Designing a minibinder for an actinomycete helix-turn-helix transcriptional regulator

Target sequence: MTEHEPTVDERLAALEEAIAELSTRRVAEPSSDPGDDQFWIVNELERQDLEVVTFAGRLEVPDAGPVHWQYGQGAAELAERDWSELAATMDALAHPVRLRLVQLVHCGVRTTAELQQQEGLGTTGQLHHHLRQLVAAGWLTSPRRGHYEVPATRVVPLLTIMLAATH

Starting binder, 65 residues: MITAYVVELDGKEYIVIEEDGETVAVLESLREFFAYTFSLFKNKKSVLVYYVGDKKRRVYKIEVE

Predicted structure:
């Protein structure tokens, strides 16, 4: 253990050295069936004999930049969780106005003033009520007064829920 | 702590896996990276792999339970 943390340059140099060493030790690639490449995630889970539920996303998020996200859990562990504990998180999204609000914020309509100009969101008081519920459940955050965003760590989970709800 | 660094050398991207500050693998493809992250399920109940930030440098955090 050294007395100081390595600089970015020192870490890059170490990584370059590791890459050079691994290149001299490269092993043969496993064979693959061209048809299997279309299901490579599932095929890889099967090859490793894993029962896992997983999702992933790659997208650009306004003001947060690129987000790459992959999360998974063992099927047995997921089944053993108390699903009723997830009700509050799911309930926060289970409302037409709150779904519209999260959609608007995700798409770049992020200030209270901008949101108040949207049709169909109710009174100012109703709007603030909905926003508080979304913040309390962690679907929105307010990094500064009058501004909302979907936290970068929640974007792919949110979109995954919407995607799964359609199929 | 597991961290994955994307490093480009001579036009090719590599993914370097560090565990507790030590390099444990250097991977040459996204498929190898996913295979590595899936292998963590052999001893872990959940695996999160993520990157949020500047396009100039990709550093993945890998959190396990």
């Amino acid at each position: 253990m050294t007395e100081h943390e390595p600089t970015v340059d020192e870490r890059l140099a170490a990584l370059e050295e590791a890459i050079a060493e691994l290149s001299t030790r490269r092993v043969a690639e496993p064979s693959s069936d061209p048809g299997d490449d279309q299901f490579w995630i599932v095929n890889e889970l099967e090859r490793q004999d894993l029962e896992v539920v997983t999702f992933a996303g790659r997208l650009e998020v306004p003001d947060a930049g690129p987000v790459h996200w992959q999360y998974g859990q063992g099927a047995a562990e997921l089944a053993e969780r108390d699903w009723s504990e997830l009700a509050a998180t799911m309930d926060a999204l289970a409302h037409p106005v709150r779904l519209r609000l999260v959609q608007l914020v995700h798409c770049g309509v992020r200030t209270t003033a901008e949101l108040q100009q949207q049709e169909g969101l109710g009174t100012t008081g109703q709007l603030h009520h909905h926003l508080r519920q979304l913040v309390a459940a962690g679907w929105l955050t307010s990094p500064r007064r009058g501004h909302y965003e979907v936290p970068a760590t929640r974007v792919v989970p949110l979109l995954t829920i919407m995607l799964a709800a359609t199929h | 702590m597991i961290t994955a660094y994307v490093v480009e050398l001579d036009g090719k991207e590599y993914i370097v896996i560090e565990e507790d500050g030590e390099t444990v693998a250097v991977l040459e493809s996204l498929r190898e990276f996913f295979a590595y992250t899936f292998s963590l399920f052999k001893n872990k109940k959940s695996v999160l792999v993520y990157y949020v930030g500047d396009k100039k440098r990709r550093v993945y955090k890998i959190e396990v339970e």

The site had three parts. Target strand residues H68 to G74 paired with the binder's fourth strand. Target W40, E44, L45 and Q48 faced the binder's helix, while target L15, I19 and L22 met its first three strands.

All structures and effects on binding described here were computed, not measured. Each variant was made from the best design so far, the parent, and compared with it. Changes always refer to binder residues.

1. F38→L/K44→A/L48→K: a worse binder, by prediction. In the binder's helix, the smaller L38 kept target E44 and L45 but lost I41. Strand residue K48 still lay against target W69 and Y71, and loop position 44 made no lasting contact either way. Further along, binder V52 and G53 lost their contacts, suggesting that the end of the strand had loosened.

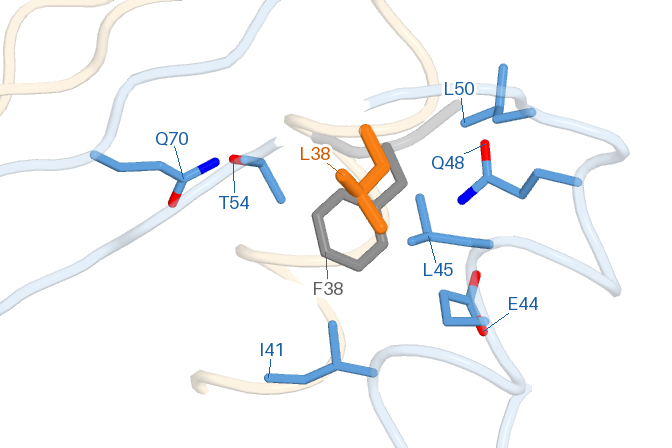
F38→L near target I41, E44 and L45, with the old side chain gray, the new one orange and target residues blue. The close-ups each come from a single predicted structure, whose polar contacts are dashed; a bond that most other predictions lack is treated as absent in the text.

2. With E18→A/F41→D/R58→K, predicted binding worsened greatly. The variant could not be placed reliably on the target. In the parent, strand residue E18 had formed a salt bridge with target R11, helix residue F41 had covered target L50, V52, G72 and Q73, and R58 had only grazed target H68. A carboxylate on that largely nonpolar patch was plausibly costly, as was losing the salt bridge.

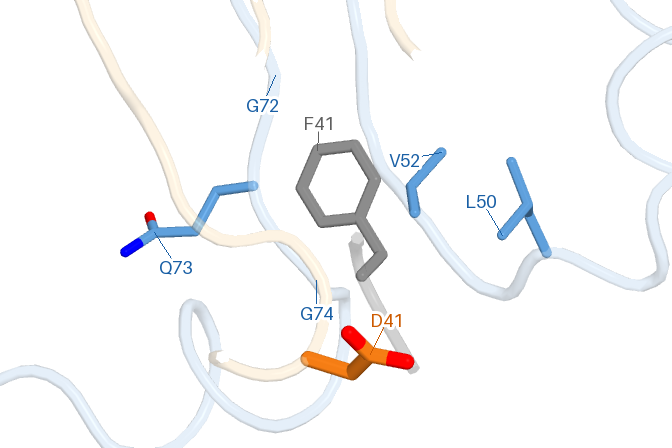
F41→D with target L50, V52, G72, Q73 and G74.

3. The complex bearing K45→P/V49→S/Y60→F was predicted to be far looser than the parent's. On the pairing strand, P45 and S49 retained the backbone hydrogen bonds to target G74 and Q70. F60 stayed against target H68 but, lacking a hydroxyl, lost its hydrogen bond to it. That loss alone hardly explains so large a drop; proline and serine may also have weakened the strand.

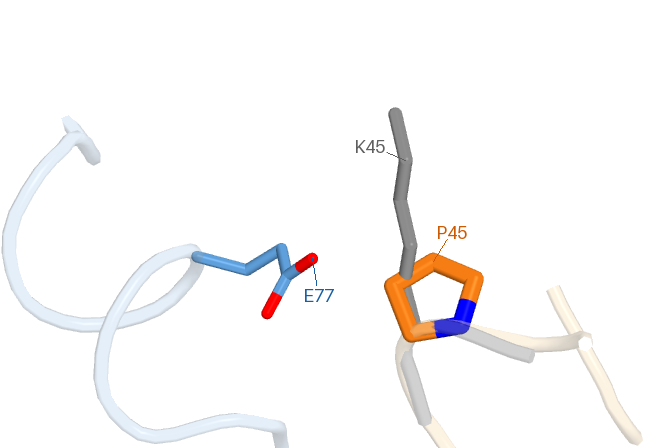
K45→P beside target E77.

4. Following K45→I/L48→F/G53→I, the modelled complex was much less stable. I45 preserved the contacts with target G74 and E77, but F48 kept only target Y71, losing W69. In the loop after the strand, I53 lost glycine's backbone hydrogen bond to target P66, and neighbouring binder V52 came away too. Glycine may permit a turn that branched isoleucine resists.

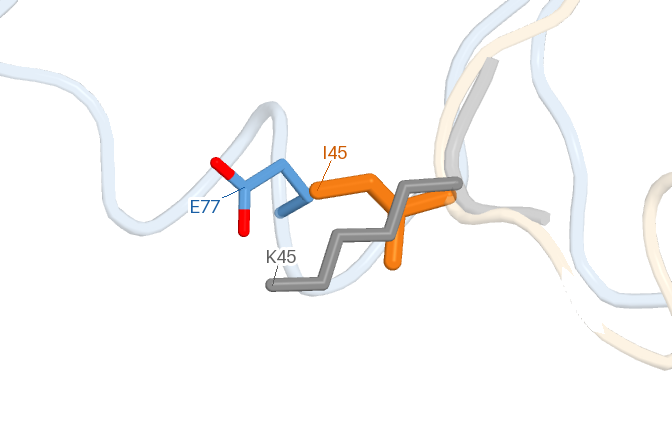
K45→I beside target E77.

5. F38→L/F41→L/V49→N gave a better predicted binder and became the parent. L38 gave up target I41 and E44, kept L45 and reached T54, while L41 retained only target V52 and G72. N49 maintained the backbone hydrogen bond to target Q70, with which binder F34 and T37 made new contacts. Two smaller side chains perhaps let the helix settle closer, although F38→L had also appeared in the weaker variant 1 and cannot be credited alone.

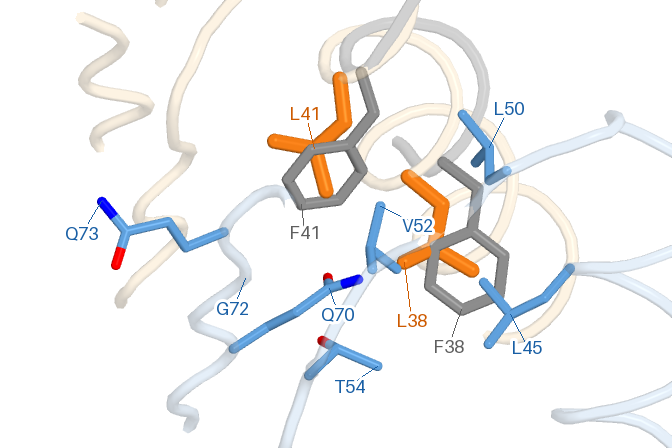
F38→L and F41→L among target L45, L50, V52, T54, Q70, G72 and Q73.

6. For V26→A/A35→G/L41→F, computed binding fell sharply. Strand residue A26 still met target I19 and L22 and added a backbone hydrogen bond to R26. G35 lost alanine's contact with target E44. F41 regained target L50 and Q73, but binder F34 lost its hydrogen bond to target Q70. The restored ring may have shifted the helix, and flexible glycine may have destabilized it.

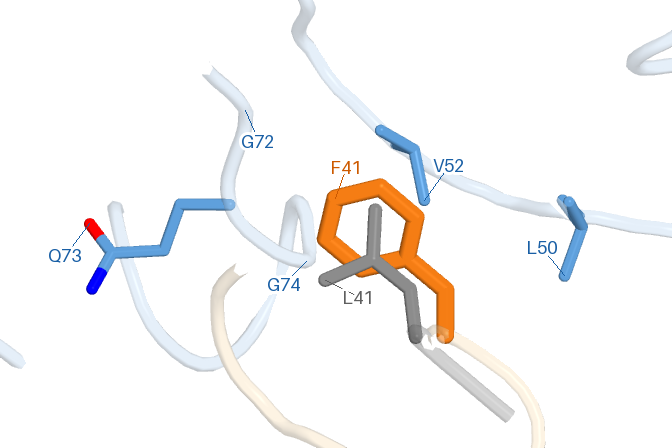
L41→F with target L50, V52, G72, Q73 and G74.

7. The complex formed with L27→V/K45→M/V52→I was likely tighter, according to the prediction, and this variant became the parent. Strand position 27 had no persistent target contact before or after, and M45 kept lysine's contacts with target G74 and E77. At the strand's far end, I52 held target V67 and A152 and also reached T153. Its extra carbon plausibly filled that corner better, though the change was not tested alone.

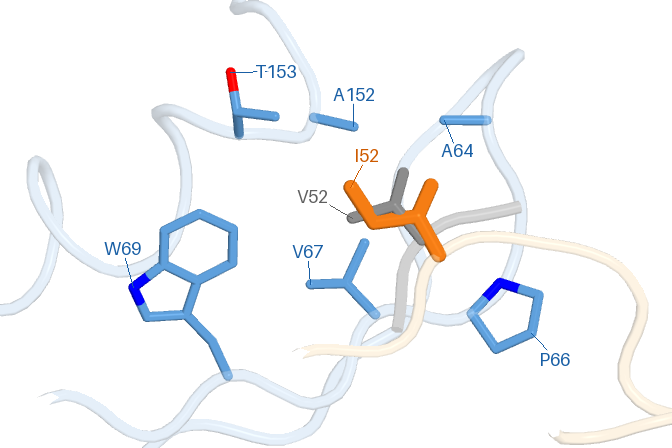
V52→I among target A64, P66, V67, W69, A152 and T153.

8. After A35→F/K42→R/Y50→L, predicted stability dropped steeply. No dependable binding arrangement emerged. In the parent's helix, A35 had sat against target E44 and hydrogen-bonded through its backbone to Q48, which binder K42 also touched. Strand residue Y50 had rested on target W69. A ring at 35 may have been too bulky, and leucine at 50 gave up an aromatic pairing.

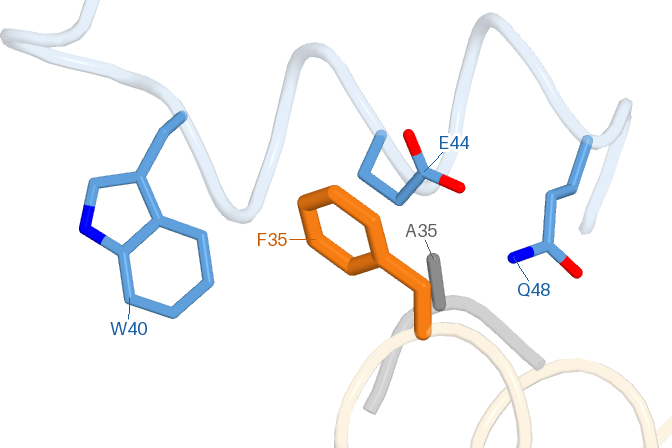
A35→F near target W40, E44 and Q48.

9. M45→Y/L48→K/K55→G: a weaker binder in the model. Y45 stayed beside target E77 and hydrogen-bonded to Q73, but lost the backbone bond to G74, which may have frayed the strand pairing. K48 kept target W69 and Y71, while loop position 55 had no stable contact with either side chain.

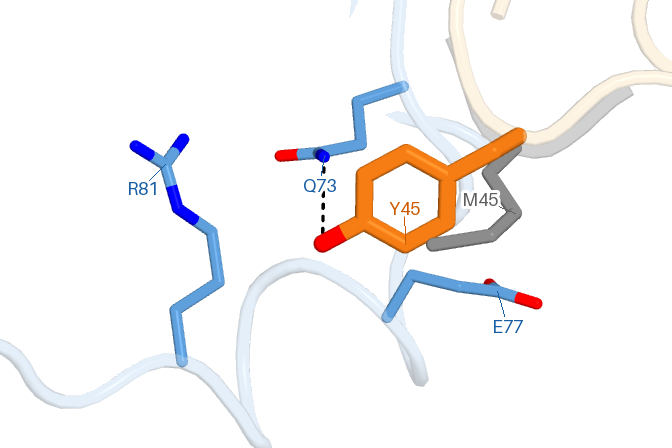
M45→Y with target Q73, E77 and R81.

10. With L48→K/I52→V/K55→P, predicted binding worsened. K48 again touched target W69 and Y71, and P55 just brushed target P66. The shorter V52 kept target A152 but lost V67 and T153, consistent with isoleucine fitting this corner more fully.

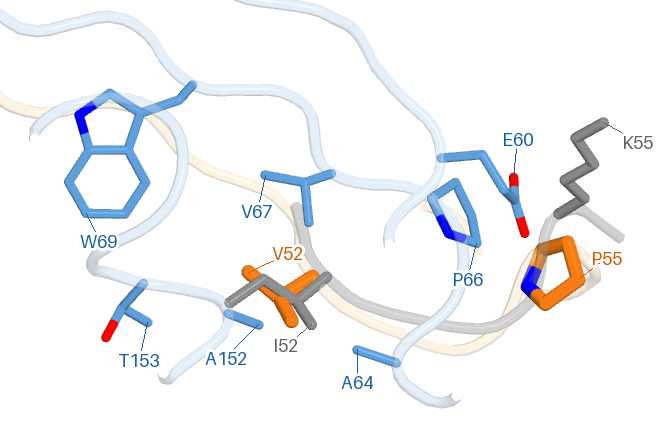
I52→V and K55→P with target E60, A64, P66, V67, W69, A152 and T153.

11. The complex carrying V7→P/V26→E/S46→T was expected to be far looser. The binder moved on the target. P7 lost target L15, E26 lost target L22, and binder L9, Y14 and V16 also lost contacts with that helix. T46 kept target Y71 but not Q73. Proline probably disrupted the first strand, while glutamate would suit the nonpolar helix face poorly.

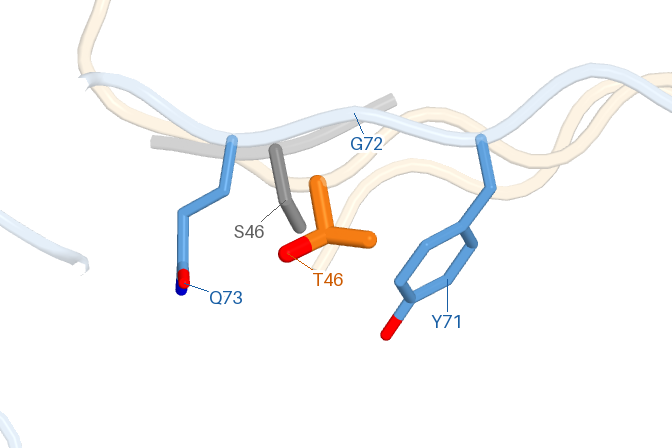
S46→T beside target Y71, G72 and Q73.

12. Following L38→M/M45→F/K55→P, the computed complex was less stable. M38 added target Q70 to L45 and T54, but binder F34 lost its backbone bond to that glutamine. P55 gained target P66. F45 touched target Q73, E77 and R81 yet, like tyrosine earlier, lost the backbone bond to G74. Broader side-chain contact apparently did not make up for these losses.

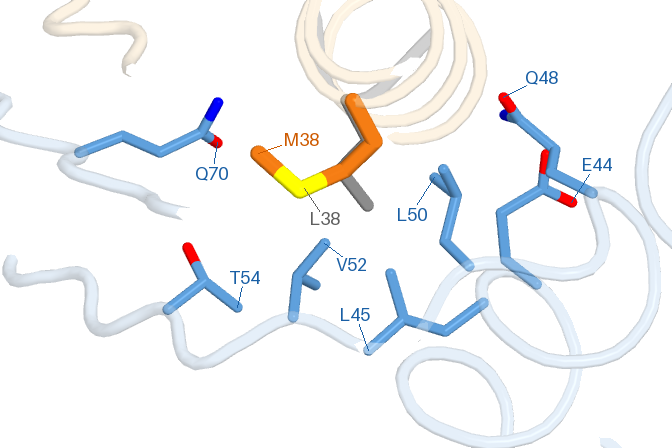
L38→M among target E44, L45, Q48, L50, V52, T54 and Q70.

13. K42→I/S46→H/R58→M: a far worse predicted binder. The model found no convincing placement. Previously, K42 had touched target Q48, S46 had lain against target Y71 and Q73, and R58 had scarcely reached target H68. Histidine may have crowded the paired strands, but without a reliable structure the cause stayed open.

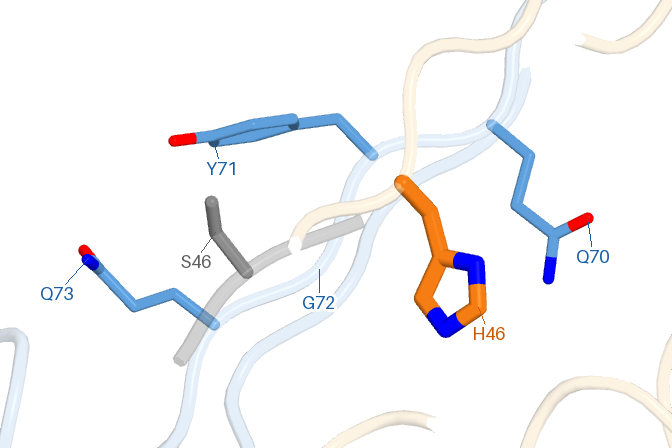
S46→H, with the variant overlaid on the parent's pose, beside target Q70, Y71, G72 and Q73.

14. For T37→G/L38→Y/S46→E, modelled binding worsened greatly. G37 nearly lost target Q70. Y38 spread beyond target L45 and T54 to W40, I41, E44 and Q70, hydrogen-bonding to the last, and E46 added a hydrogen bond to target Y71. These gains do not explain the drop; glycine in the helix or the cost of burying polar groups might.

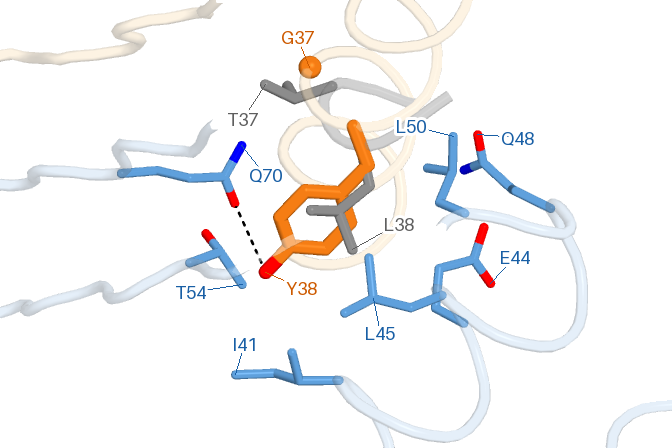
L38→Y and T37→G among target I41, E44, L45, Q48, L50, T54 and Q70.

15. The complex with L9→A/V26→L/E28→D was predicted to be about as tight as the parent's, and the parent was kept. A9 lost target E16 and only skimmed I19, whereas L26 extended from target L22 to A18 and I19. Loop residue D28 preserved the salt bridge with target R26. The loss and gain along this helix may have cancelled.

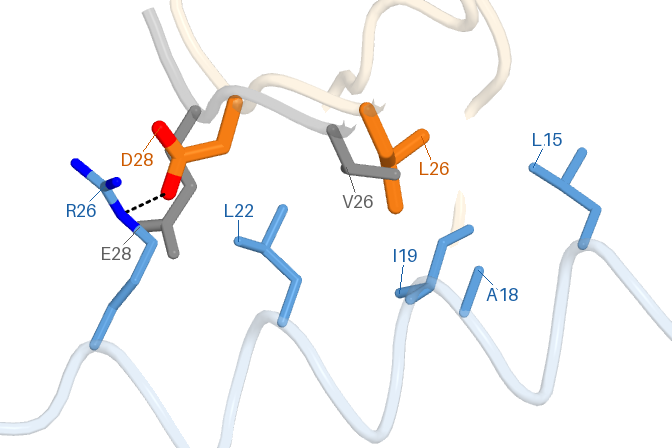
V26→L and E28→D along target L15, A18, I19, L22 and R26.

16. After E28→D/L48→K/K55→G, the predicted complex was less stable. D28 kept target R26, K48 kept target W69 and Y71, and position 55 still made no lasting contact, so contacts offered no explanation. However, every variant containing L48→K had fared worse, suggesting that these two rings prefer an uncharged neighbour, although that change was never isolated.

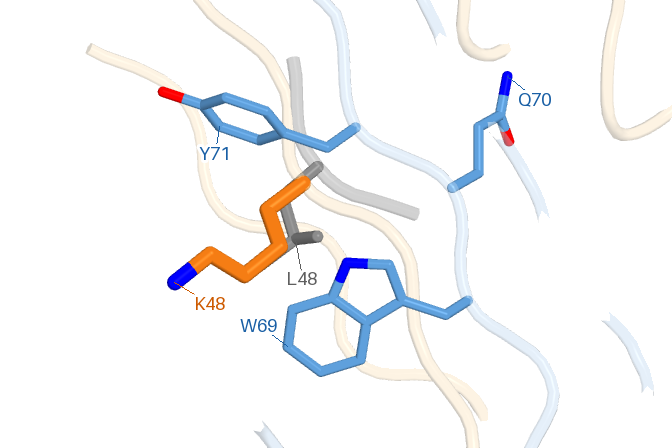
L48→K beside target W69, Q70 and Y71.

The best design overall was variant 7, carrying L27→V/F38→L/F41→L/K45→M/V49→N/V52→I. It was predicted to bind better than the starting design, and its interface was modelled with confidence.

Final sequence: MITAYVVELDGKEYIVIEEDGETVAVVESLREFFAYTLSLLKNKMSVLNYYIGDKKRRVYKIEVE

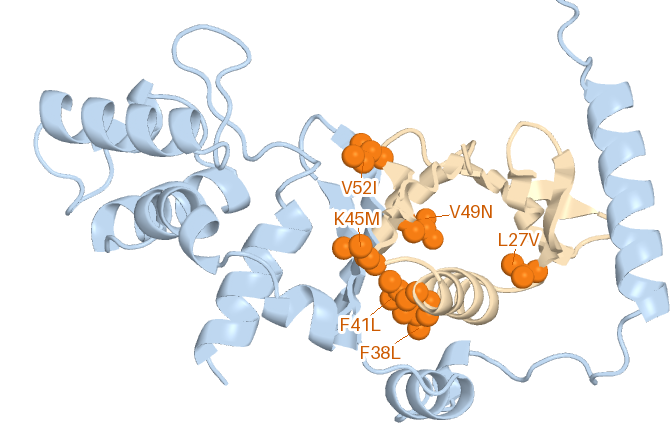
The whole final complex, with the target pale blue, the binder pale orange and side chains that differ from the start as orange spheres.

Since changes always came in groups, preferences at single positions remain inferences. The predictions favor continuous backbone pairing from binder positions 45, 47, 49, 51 and 53 to target G74, G72, Q70, H68 and P66. Along that strand, they favor methionine over a ring at 45, small serine at 46, leucine at 48 and tyrosine at 50 against target W69, isoleucine at 52 and glycine at 53, with binder Y60 hydrogen-bonding to target H68.

In the binder's helix, they favor leucines at 38 and 41 facing target L45 and V52, alanine at 35, and F34 and T37 beside target Q70. Against target L15 and L22, they favor nonpolar side chains at binder 7, 16 and 26, with an acid at 28 for target R26. They disfavor glycine in the helix, proline in the strands, charge at 26, 41 or 48, and extra bulk that gains contacts at the expense of backbone hydrogen bonds.